The target is an antibiotic biosynthesis monooxygenase from Zooshikella.

Target sequence: MMIKVIVSRQLSEGVEPNYEILLKEALQTVVIASGFISAESLVDVNDANHRLLISHWTDIQSWQKWLYSEARKNLVGQIRPMLCYEEEVKIYIHSEQHLGLVSVTPHR

Starting antibody Fv, numbered sequentially along each chain: VH: QVQLQESGPGLVKPSETLSLTCTVSGSSISKDAWHWVRQPPGKGLEGLGVILSSGITYYNSALMSRVTISKDNSKSQVSLKMSSLTAADTAVYYCARGGKYQAMDVWGQGTTVTVSS VL: DIQMTQSPSSLSASLGDRVTISCSASQGIDKFLNWYQQKPDGTVKLLIYYASRLQSGVPSRFSGSGSGTDYTLTISSLQPEDIATYYCQQYEDLPYTFGGGTKLEIK

Here is the predicted structure of the unmutated complex.
């Protein structure tokens, strides 16, 4: 079941150029991860230091494999000094997939 | 107001496993990072490790084979386990919240652990 | 792990003195450094973050500076309540590590 993962970050002042470099490296690394589909990086129009990273994965197991990988642990370790607070990670499925699970009546 | 309280045994024998619990009141623990830090008698602070909001852990490299940090969001508890204790592990053990700018901004009172035969 | 070396290990000064405490990292830490105060009763308080930024509620007599591997904490006019042990802590790379501490006493 395909998922969307939203990572929300609040950057400290003065680290924005360094963050952009590390984010680019992270995106270059994740594109070869099994089950990765796509990602986009967004900036809050009301707060340039509030950042979202939205990624699509084929399933939650592929995301979890990336989440616990040594590659991601290393990248997150380099990014953390630049954050005011812990990043927030939320995982979503498409709303029609949720309704489909509820409305499915297979008697097979 | 966020308060942290460490609890566990005061006296432990060598080779045993230490189990400590940090109980957090006044806030949920799910969105923050949580640290364990110790201070041997007459010595400085030594970080043992951290558990991130995601549940991912990072440990002091000298201790990583013996240390496990975990949390239970529903009980607002952060736990430390340390195996193969020796007298060198005698210390005051603190838990601390990782706050803004990766600073440990709220600390527990500390609990004294003595490792003795 | 990044090692932090603090000096002096202890210091005795008079009220009103300017006090300087040094902290040196085993590698560049790009100002990702905090300073803490531990009172004699064991309570720990953040003073300075990002090498030079004063934490809210901390008296302006405290200041921090430095870059690369070398950092300092300065108390511009020592007060009686400043009797404590002071620690630097790097947060450039996990695990985050502390200096050995500087115990400050008033003559």
């Amino acid at each position: 079941m395909m998922i969307k993962v939203i990572v929300s970050r609040q950057l400290s002042e003065g680290v924005e150029p360094n963050y952009e470099i590390l984010l680019k490296e992270a995106l270059q690394t994740v594109v070869i991860a099994s089950g990765f589909i796509s990602a986009e990086s967004l900036v809050d129009v009301n707060d340039a230091n509030h950042r979202l990273l939205i990624s699509h994965w084929t399933d939650i197991q592929s995301w979890q494999k990336w989440l616990y990988s040594e590659a991601r642990k290393n990248l997150v370790g380099q990014i953390r000094p630049m954050l005011c607070y812990e990043e927030e990670v939320k995982i979503y499925i498409h709303s029609e997939q949720h309704l489909g699970l509820v409305s499915v009546t297979p008697h097979r | 107001q966020v308060q942290l309280q460490e609890s566990g045994p005061g006296l432990v024998k060598p080779s045993e496993t230490l189990s400590l619990t940090c109980t957090v009141s006044g806030s949920s623990i799910s969105k923050d990072a949580w640290h364990w830090v110790r201070q041997p008698p007459g010595k400085g602070l030594e970080g043992l490790g951290v558990i991130l909001s995601s549940g991912i852990t990072y440990y002091n490299s000298a201790l990583m084979s013996r240390v496990t940090i975990s949390k239970d969001n529903s009980k607002s508890q952060v736990s430390l386990k340390m195996s193969s204790l020796t007298a060198a592990d005698t210390a005051v053990y603190y838990c601390a919240r990782g706050g803004k700018y990766q600073a440990m901004d709220v600390w527990g009172q500390g609990t004294t652990v003595t490792v003795s035969s | 792990d990044i090692q932090m070396t603090q000096s002096p290990s202890s210091l005795s000064a008079s009220l009103g003195d300017r006090v300087t405490i040094s902290c040196s990292a085993s590698q560049g830490i790009d100002k990702f450094l905090n300073w803490y105060q531990q009172k004699p009763d064991g309570t720990v308080k953040l003073l300075i973050y990002y090498a030079s930024r004063l934490q809210s509620g901390v008296p302006s007599r405290f200041s921090g500076s430095g870059s690369g591997t070398d950092y300092t904490l300065t108390i511009s006019s020592l007060q009686p309540e400043d009797i404590a042990t002071y620690y630097c802590q790097q947060y450039e790379d996990l695990p985050y590590t502390f200096g050995g501490g500087t115990k400050l006493e008033i003559k």

All structures and binding changes described here are computed predictions, with no measurement to confirm them.

Trial 1 is heavy-chain I56V, in CDR-H2, where isoleucine rests against target Leu67, Tyr68 and Lys73. The substitution is predicted to strengthen binding greatly, and this design becomes the parent on which further edits are made. Valine keeps the same neighbours, while heavy-chain Lys31 gains a salt bridge to target Glu88 and light-chain contacts with target Glu13 and Val15 disappear. The shorter side chain may let the antibody settle differently against the helical surface.

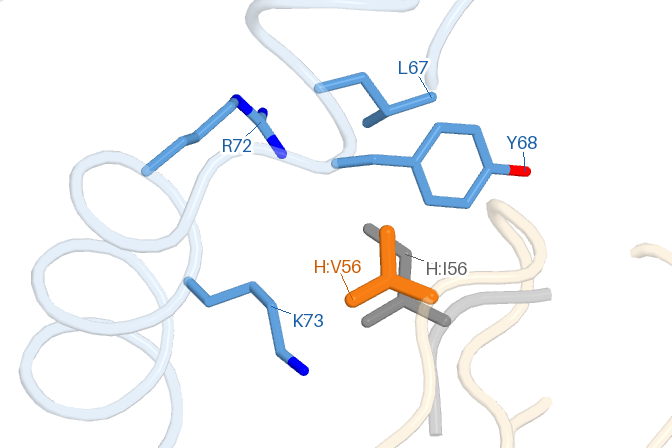
Heavy-chain I56V, with the old side chain gray, the new one orange, and target Leu67, Tyr68, Arg72 and Lys73 blue. These views use one predicted model apiece and draw its polar contacts as dashes; the text follows the consensus of the predictions, so the two can differ.

Trial 2, heavy-chain Q102Y, replaces a CDR-H3 glutamine that lies against target Arg80 and hydrogen-bonds to its side chain and backbone. Binding is predicted to weaken sharply. Tyrosine touches target Arg80, Leu83, Tyr85 and Glu86 and bonds to the Tyr85 backbone, but the wider contact apparently cannot replace the lost hydrogen bonds to Arg80.

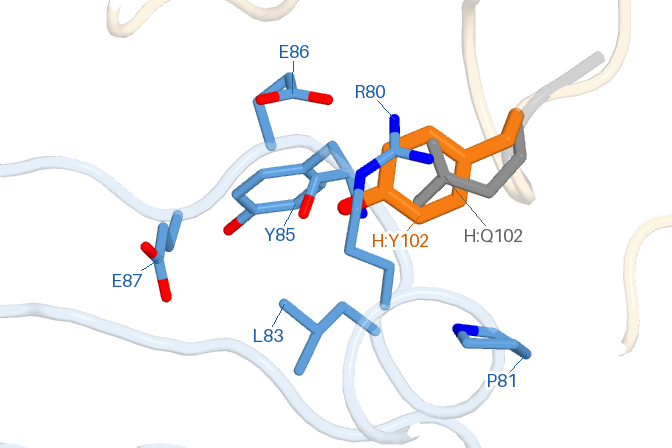
Heavy-chain Q102Y beside target Arg80, Leu83, Tyr85 and Glu86.

Trial 3 combines heavy-chain G98L + light-chain D93S, at CDR-H3 and CDR-L3 positions with no stable target contact. The pair is predicted to weaken binding greatly. The variant cannot be placed reliably on the target, so contacts offer no explanation.

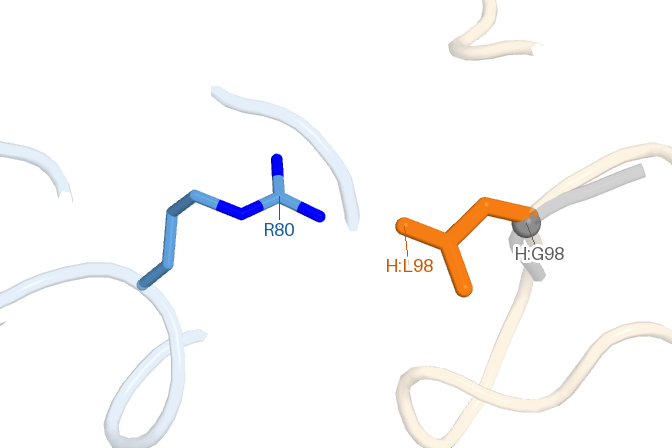
Heavy-chain G98L near target Arg80, with the variant overlaid on the parent's pose.

Trial 4 makes heavy-chain G98L alone, replacing the same non-contacting glycine. This is predicted to weaken binding. Leucine only grazes target Arg80, and the loop may need glycine's small size or backbone freedom.

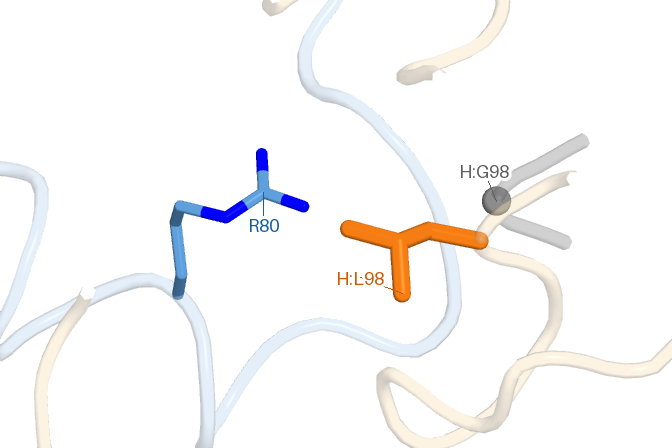
Heavy-chain G98L beside target Arg80.

Trial 5 is heavy-chain D32E + V56I + G98L. In the heavy chain, Asp32 of CDR-H1 brushes target Glu86, Val56 meets target Leu67, Tyr68 and Lys73, and Gly98 has no lasting partner. Together the substitutions are predicted to weaken binding severely. The new Glu32 and Leu98 make only marginal contact, and Ile56 misses target Leu67. Light-chain Arg53 regains a bond to target Glu13, but the salt bridge to target Glu88 and the bond from light-chain Tyr96 to target Arg80 are lost. Both isoleucine at 56 and leucine at 98 were disfavored separately, so both probably contribute.

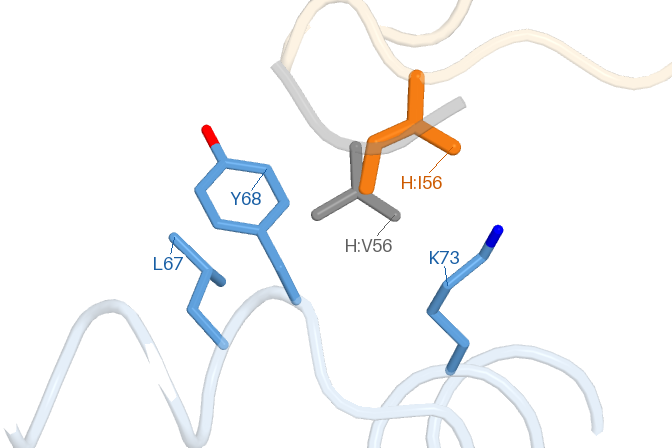
Heavy-chain V56I against target Leu67, Tyr68 and Lys73.

Trial 6 pairs heavy-chain S54Y + light-chain E92K. The CDR-H2 serine lightly touches target Leu67 and Tyr68, and the CDR-L3 glutamate skims target Gly77 and Pro81. The combination is predicted to strengthen binding and becomes the parent. Tyrosine fits against target Leu67, Glu87 and Val89 and hydrogen-bonds to target Arg72 and Glu87, although heavy-chain Ser53 loses its bonds to target Glu86. The lysine stays peripheral. A ring filling unused space is a plausible explanation, but neither substitution is tested alone.

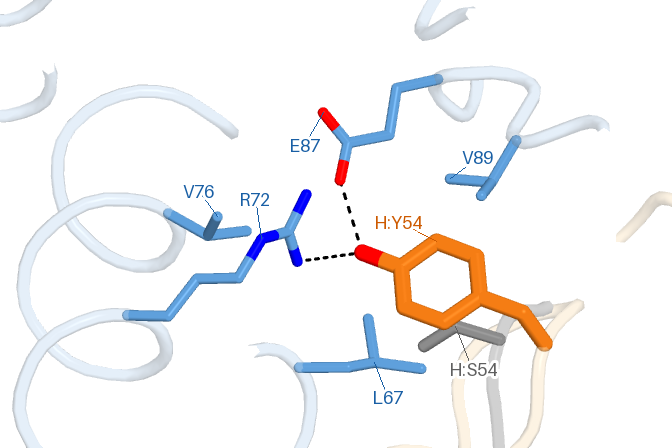
Heavy-chain S54Y among target Leu67, Arg72, Val76, Glu87 and Val89.

Trial 7 applies heavy-chain V56I + G98L to this parent, whose valine still contacts target Leu67, Tyr68 and Lys73 and whose glycine remains unengaged. Predicted binding weakens greatly. Isoleucine again misses target Leu67, and leucine hardly reaches target Arg80. Heavy-chain Thr57 loses its bond to target Lys73, and heavy-chain Tyr101 its packing against target Cys84, suggesting that the added bulk displaces both loops.

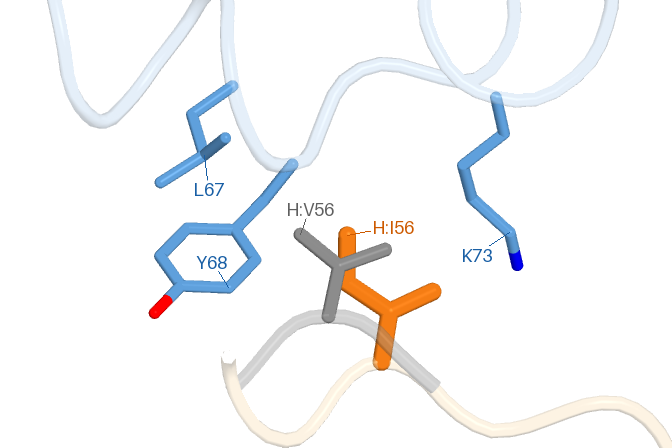
Heavy-chain V56I with target Leu67, Tyr68 and Lys73.

Trial 8, heavy-chain A33P, changes a CDR-H1 alanine that sits against target Glu86. Predicted binding is essentially unchanged, and the parent stays. Proline keeps that contact, while heavy-chain Ser53 and Tyr54 gain hydrogen bonds to target Glu86 and Tyr68, respectively. These extra bonds bring no evident benefit.

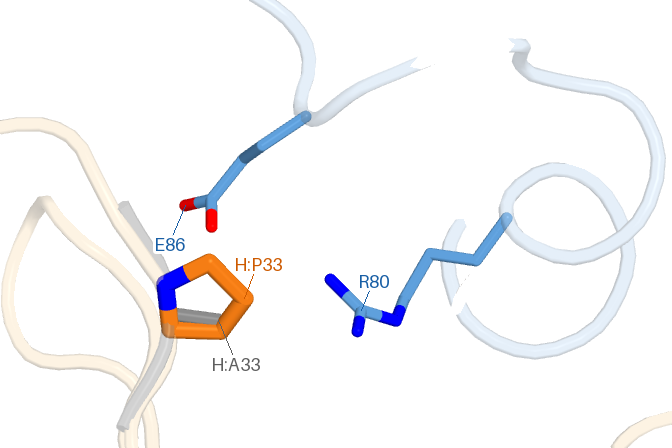
Heavy-chain A33P near target Arg80 and Glu86.

Trial 9 is heavy-chain Y58I. This CDR-H2 tyrosine lies along target Lys73 and hydrogen-bonds to its backbone. The substitution is predicted to weaken binding sharply. Isoleucine still touches the lysine but cannot make the bond, so the ring's reach and its hydroxyl probably matter.

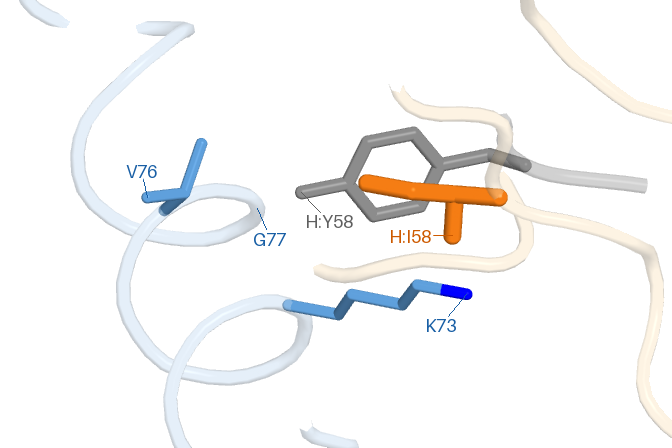
Heavy-chain Y58I beside target Lys73, Val76 and Gly77.

Trial 10, light-chain Y96E, replaces a CDR-L3 tyrosine hydrogen-bonded to target Arg80. Binding is predicted to stay about level, and the substitution is not kept. Despite its complementary charge, glutamate only brushes the arginine. The original bond may be dispensable, or restored bonds between heavy-chain Ser53 and target Glu86 may compensate.

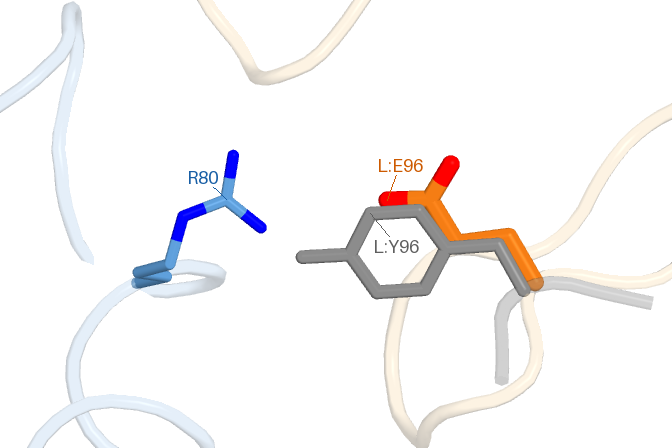
Light-chain Y96E near target Arg80.

Trial 11 combines heavy-chain A33S + light-chain F32L + light-chain Y96Q. The alanine contacts target Glu86, the CDR-L1 phenylalanine rests on target Pro81, and the tyrosine bonds to target Arg80. The set is predicted to strengthen binding, and all three are carried forward. Serine makes little contact, leucine keeps target Pro81, and glutamine has no steady partner. Heavy-chain Tyr58 now also touches target Arg80 and bonds to the target Gly77 backbone, while heavy-chain Tyr54 trades its bond to target Arg72 for a backbone bond to target Tyr68. The gain may come from this repositioning of CDR-H2, though no single substitution can be credited.

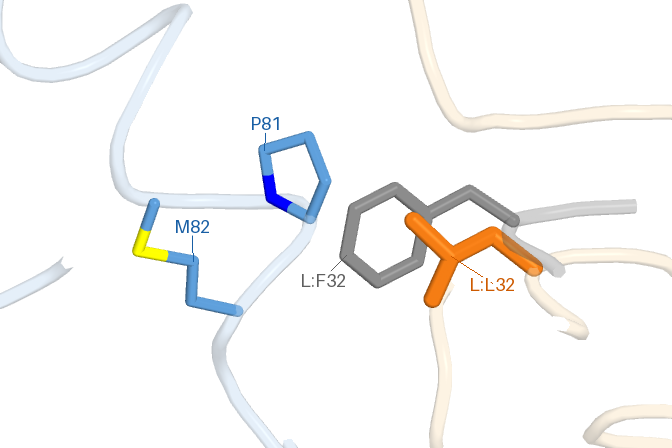
Light-chain F32L beside target Pro81 and Met82.

Trial 12 is heavy-chain G55S + light-chain L32N. The CDR-H2 glycine skims target Tyr68, and the leucine leans on target Pro81. Little change in binding is predicted, so the parent is retained. Serine remains marginal, and asparagine bonds to the target Pro81 backbone, perhaps offsetting the lost nonpolar contact.

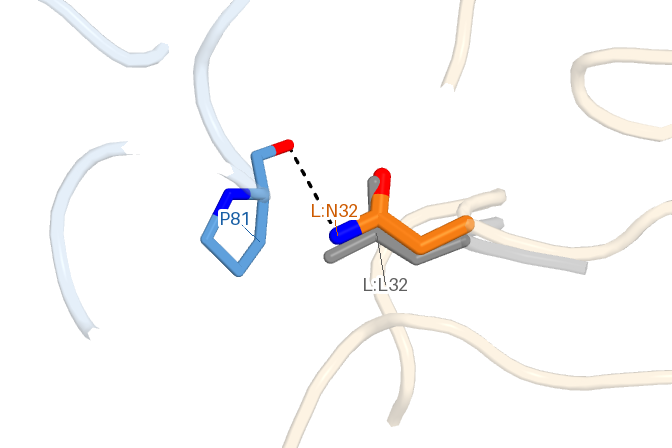
Light-chain L32N next to target Pro81.

Trial 13, heavy-chain K100L, changes a CDR-H3 lysine in faint contact with target Cys84. It is predicted to weaken binding. Leucine gains packing against target Tyr85, so the contacts do not explain the result; the position may prefer a charged, solvent-friendly residue.

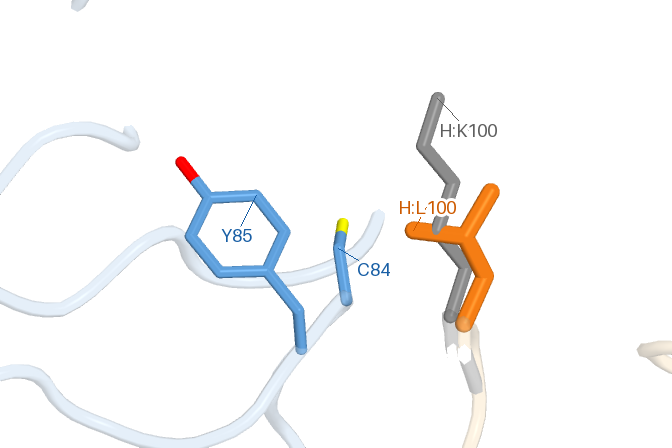
Heavy-chain K100L beside target Cys84 and Tyr85.

Trial 14 makes heavy-chain L52Y + G55M + Y58V, all in CDR-H2. The leucine contacts target Arg80, the glycine grazes target Tyr68, and the tyrosine spans target Lys73, Gly77 and Arg80. Binding is predicted to weaken greatly. No dependable model of the complex emerges, but valine cannot supply tyrosine's hydrogen bonds to the target helix, which may be part of the cause.

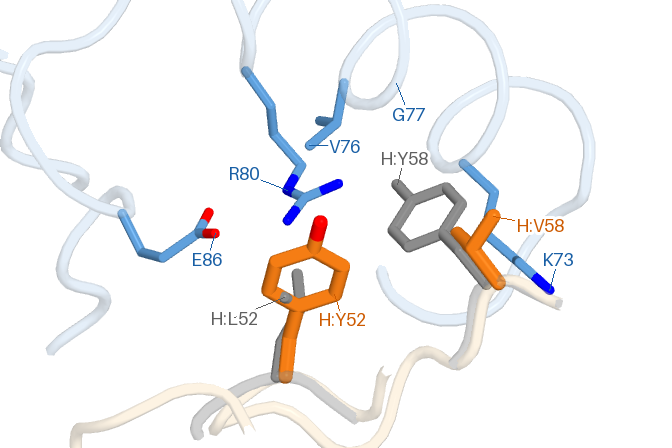
Heavy-chain L52Y + Y58V overlaid on the parent's pose, with target Lys73, Gly77, Arg80 and Glu86.

Trial 15, heavy-chain G55P + Y58M, alters the same glycine near target Tyr68 and the tyrosine bonded to the backbone of target Lys73 and Gly77. A large weakening of binding is predicted, and the binding geometry is uncertain. Methionine lacks the hydroxyl and proline could distort the loop, but their effects cannot be separated.

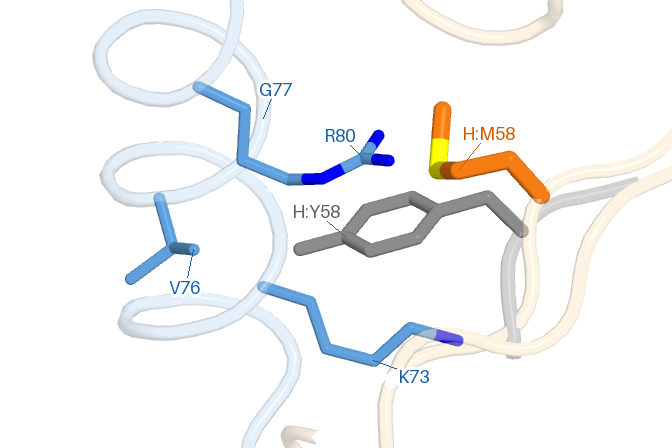
Heavy-chain Y58M overlaid on the parent's pose, with target Lys73, Val76, Gly77 and Arg80.

Trial 16 pairs heavy-chain G55S + Y101L. The glycine borders target Tyr68, while the CDR-H3 tyrosine lies against target Cys84 and shares a backbone-to-backbone hydrogen bond with it. The pair is predicted to weaken binding severely, and the new contacts cannot be assigned reliably. Because G55S was tolerated in trial 12, albeit with another partner, loss of the aromatic ring is the likelier cause.

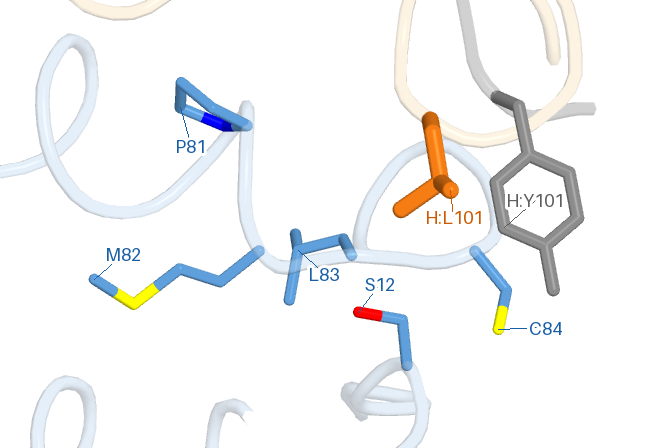
Heavy-chain Y101L near target Ser12, Pro81, Leu83 and Cys84.

Trial 17 is heavy-chain L52Y + light-chain Y50Q. The leucine rests on target Arg80, and the CDR-L2 tyrosine brushes target Ser12 and Glu13. These substitutions are predicted to weaken binding greatly. The new tyrosine contacts target Arg80 and Glu86, and glutamine just reaches target Ser12. Polar contacts with target Glu86 and Glu88 return, but heavy-chain Tyr54 loses target Leu67 and Glu87. The larger ring at 52 may push it out of place, though the light-chain substitution could also contribute.

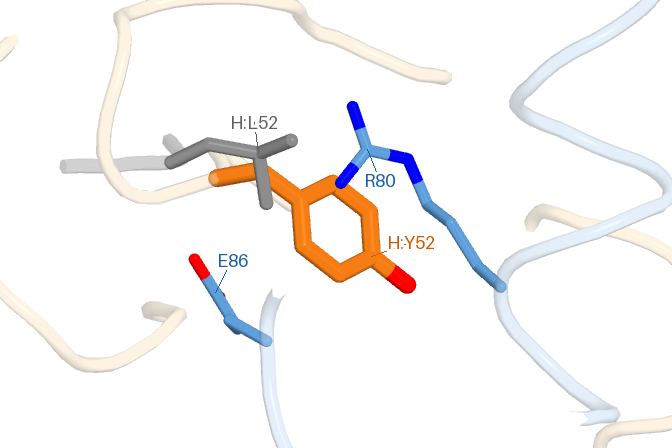
Heavy-chain L52Y beside target Arg80 and Glu86.

The best design comes from trial 11 and is predicted to bind far more strongly than the starting antibody. It carries heavy-chain A33S + S54Y + I56V and light-chain F32L + E92K + Y96Q, and its interface is modelled with confidence.

Final sequence: VH: QVQLQESGPGLVKPSETLSLTCTVSGSSISKDSWHWVRQPPGKGLEGLGVILSYGVTYYNSALMSRVTISKDNSKSQVSLKMSSLTAADTAVYYCARGGKYQAMDVWGQGTTVTVSS VL: DIQMTQSPSSLSASLGDRVTISCSASQGIDKLLNWYQQKPDGTVKLLIYYASRLQSGVPSRFSGSGSGTDYTLTISSLQPEDIATYYCQQYKDLPQTFGGGTKLEIK

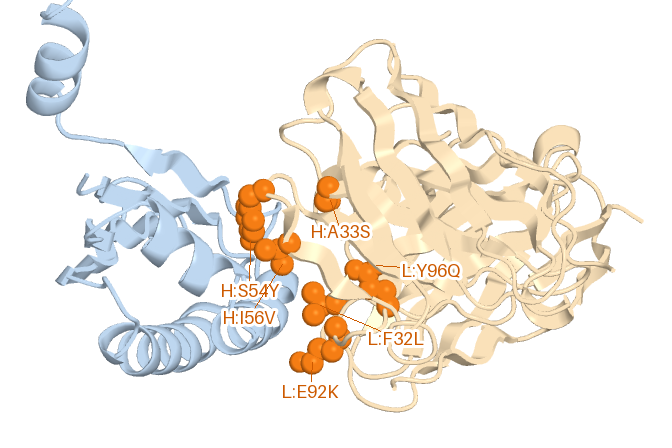
The final complex, with the target pale blue, the binder pale orange, and side chains that differ from the start as orange spheres.

The predictions favor an interface carried by heavy-chain CDR-H2 and CDR-H3. In CDR-H2, they favor a compact valine at 56 against target Leu67, Tyr68 and Lys73, and a tyrosine at 54 reaching target Glu87 and Val89. The backbone of heavy-chain Thr57 bonds to target Lys73, and heavy-chain Tyr58 offers both a ring and a hydroxyl to the same helix. Target Arg80 is best served by heavy-chain Leu52 for packing and heavy-chain Gln102 for hydrogen bonding, while heavy-chain Tyr101 covers target Cys84. Light-chain Leu32 and Tyr91 add contact with target Pro81.

Heavy-chain position 33 and light-chain positions 32 and 96 appear to leave room for variation. In the heavy chain, the predictions argue against more bulk at 56, 98 or 102, leucine at 100, and removal of Tyr58. On evidence from combined substitutions only, they also disfavor enlarging Leu52 or replacing Tyr101. Extra hydrogen bonds to target Glu86 do not track with stronger predicted binding, so preserving the fit along the target's helical face and around Arg80 comes first.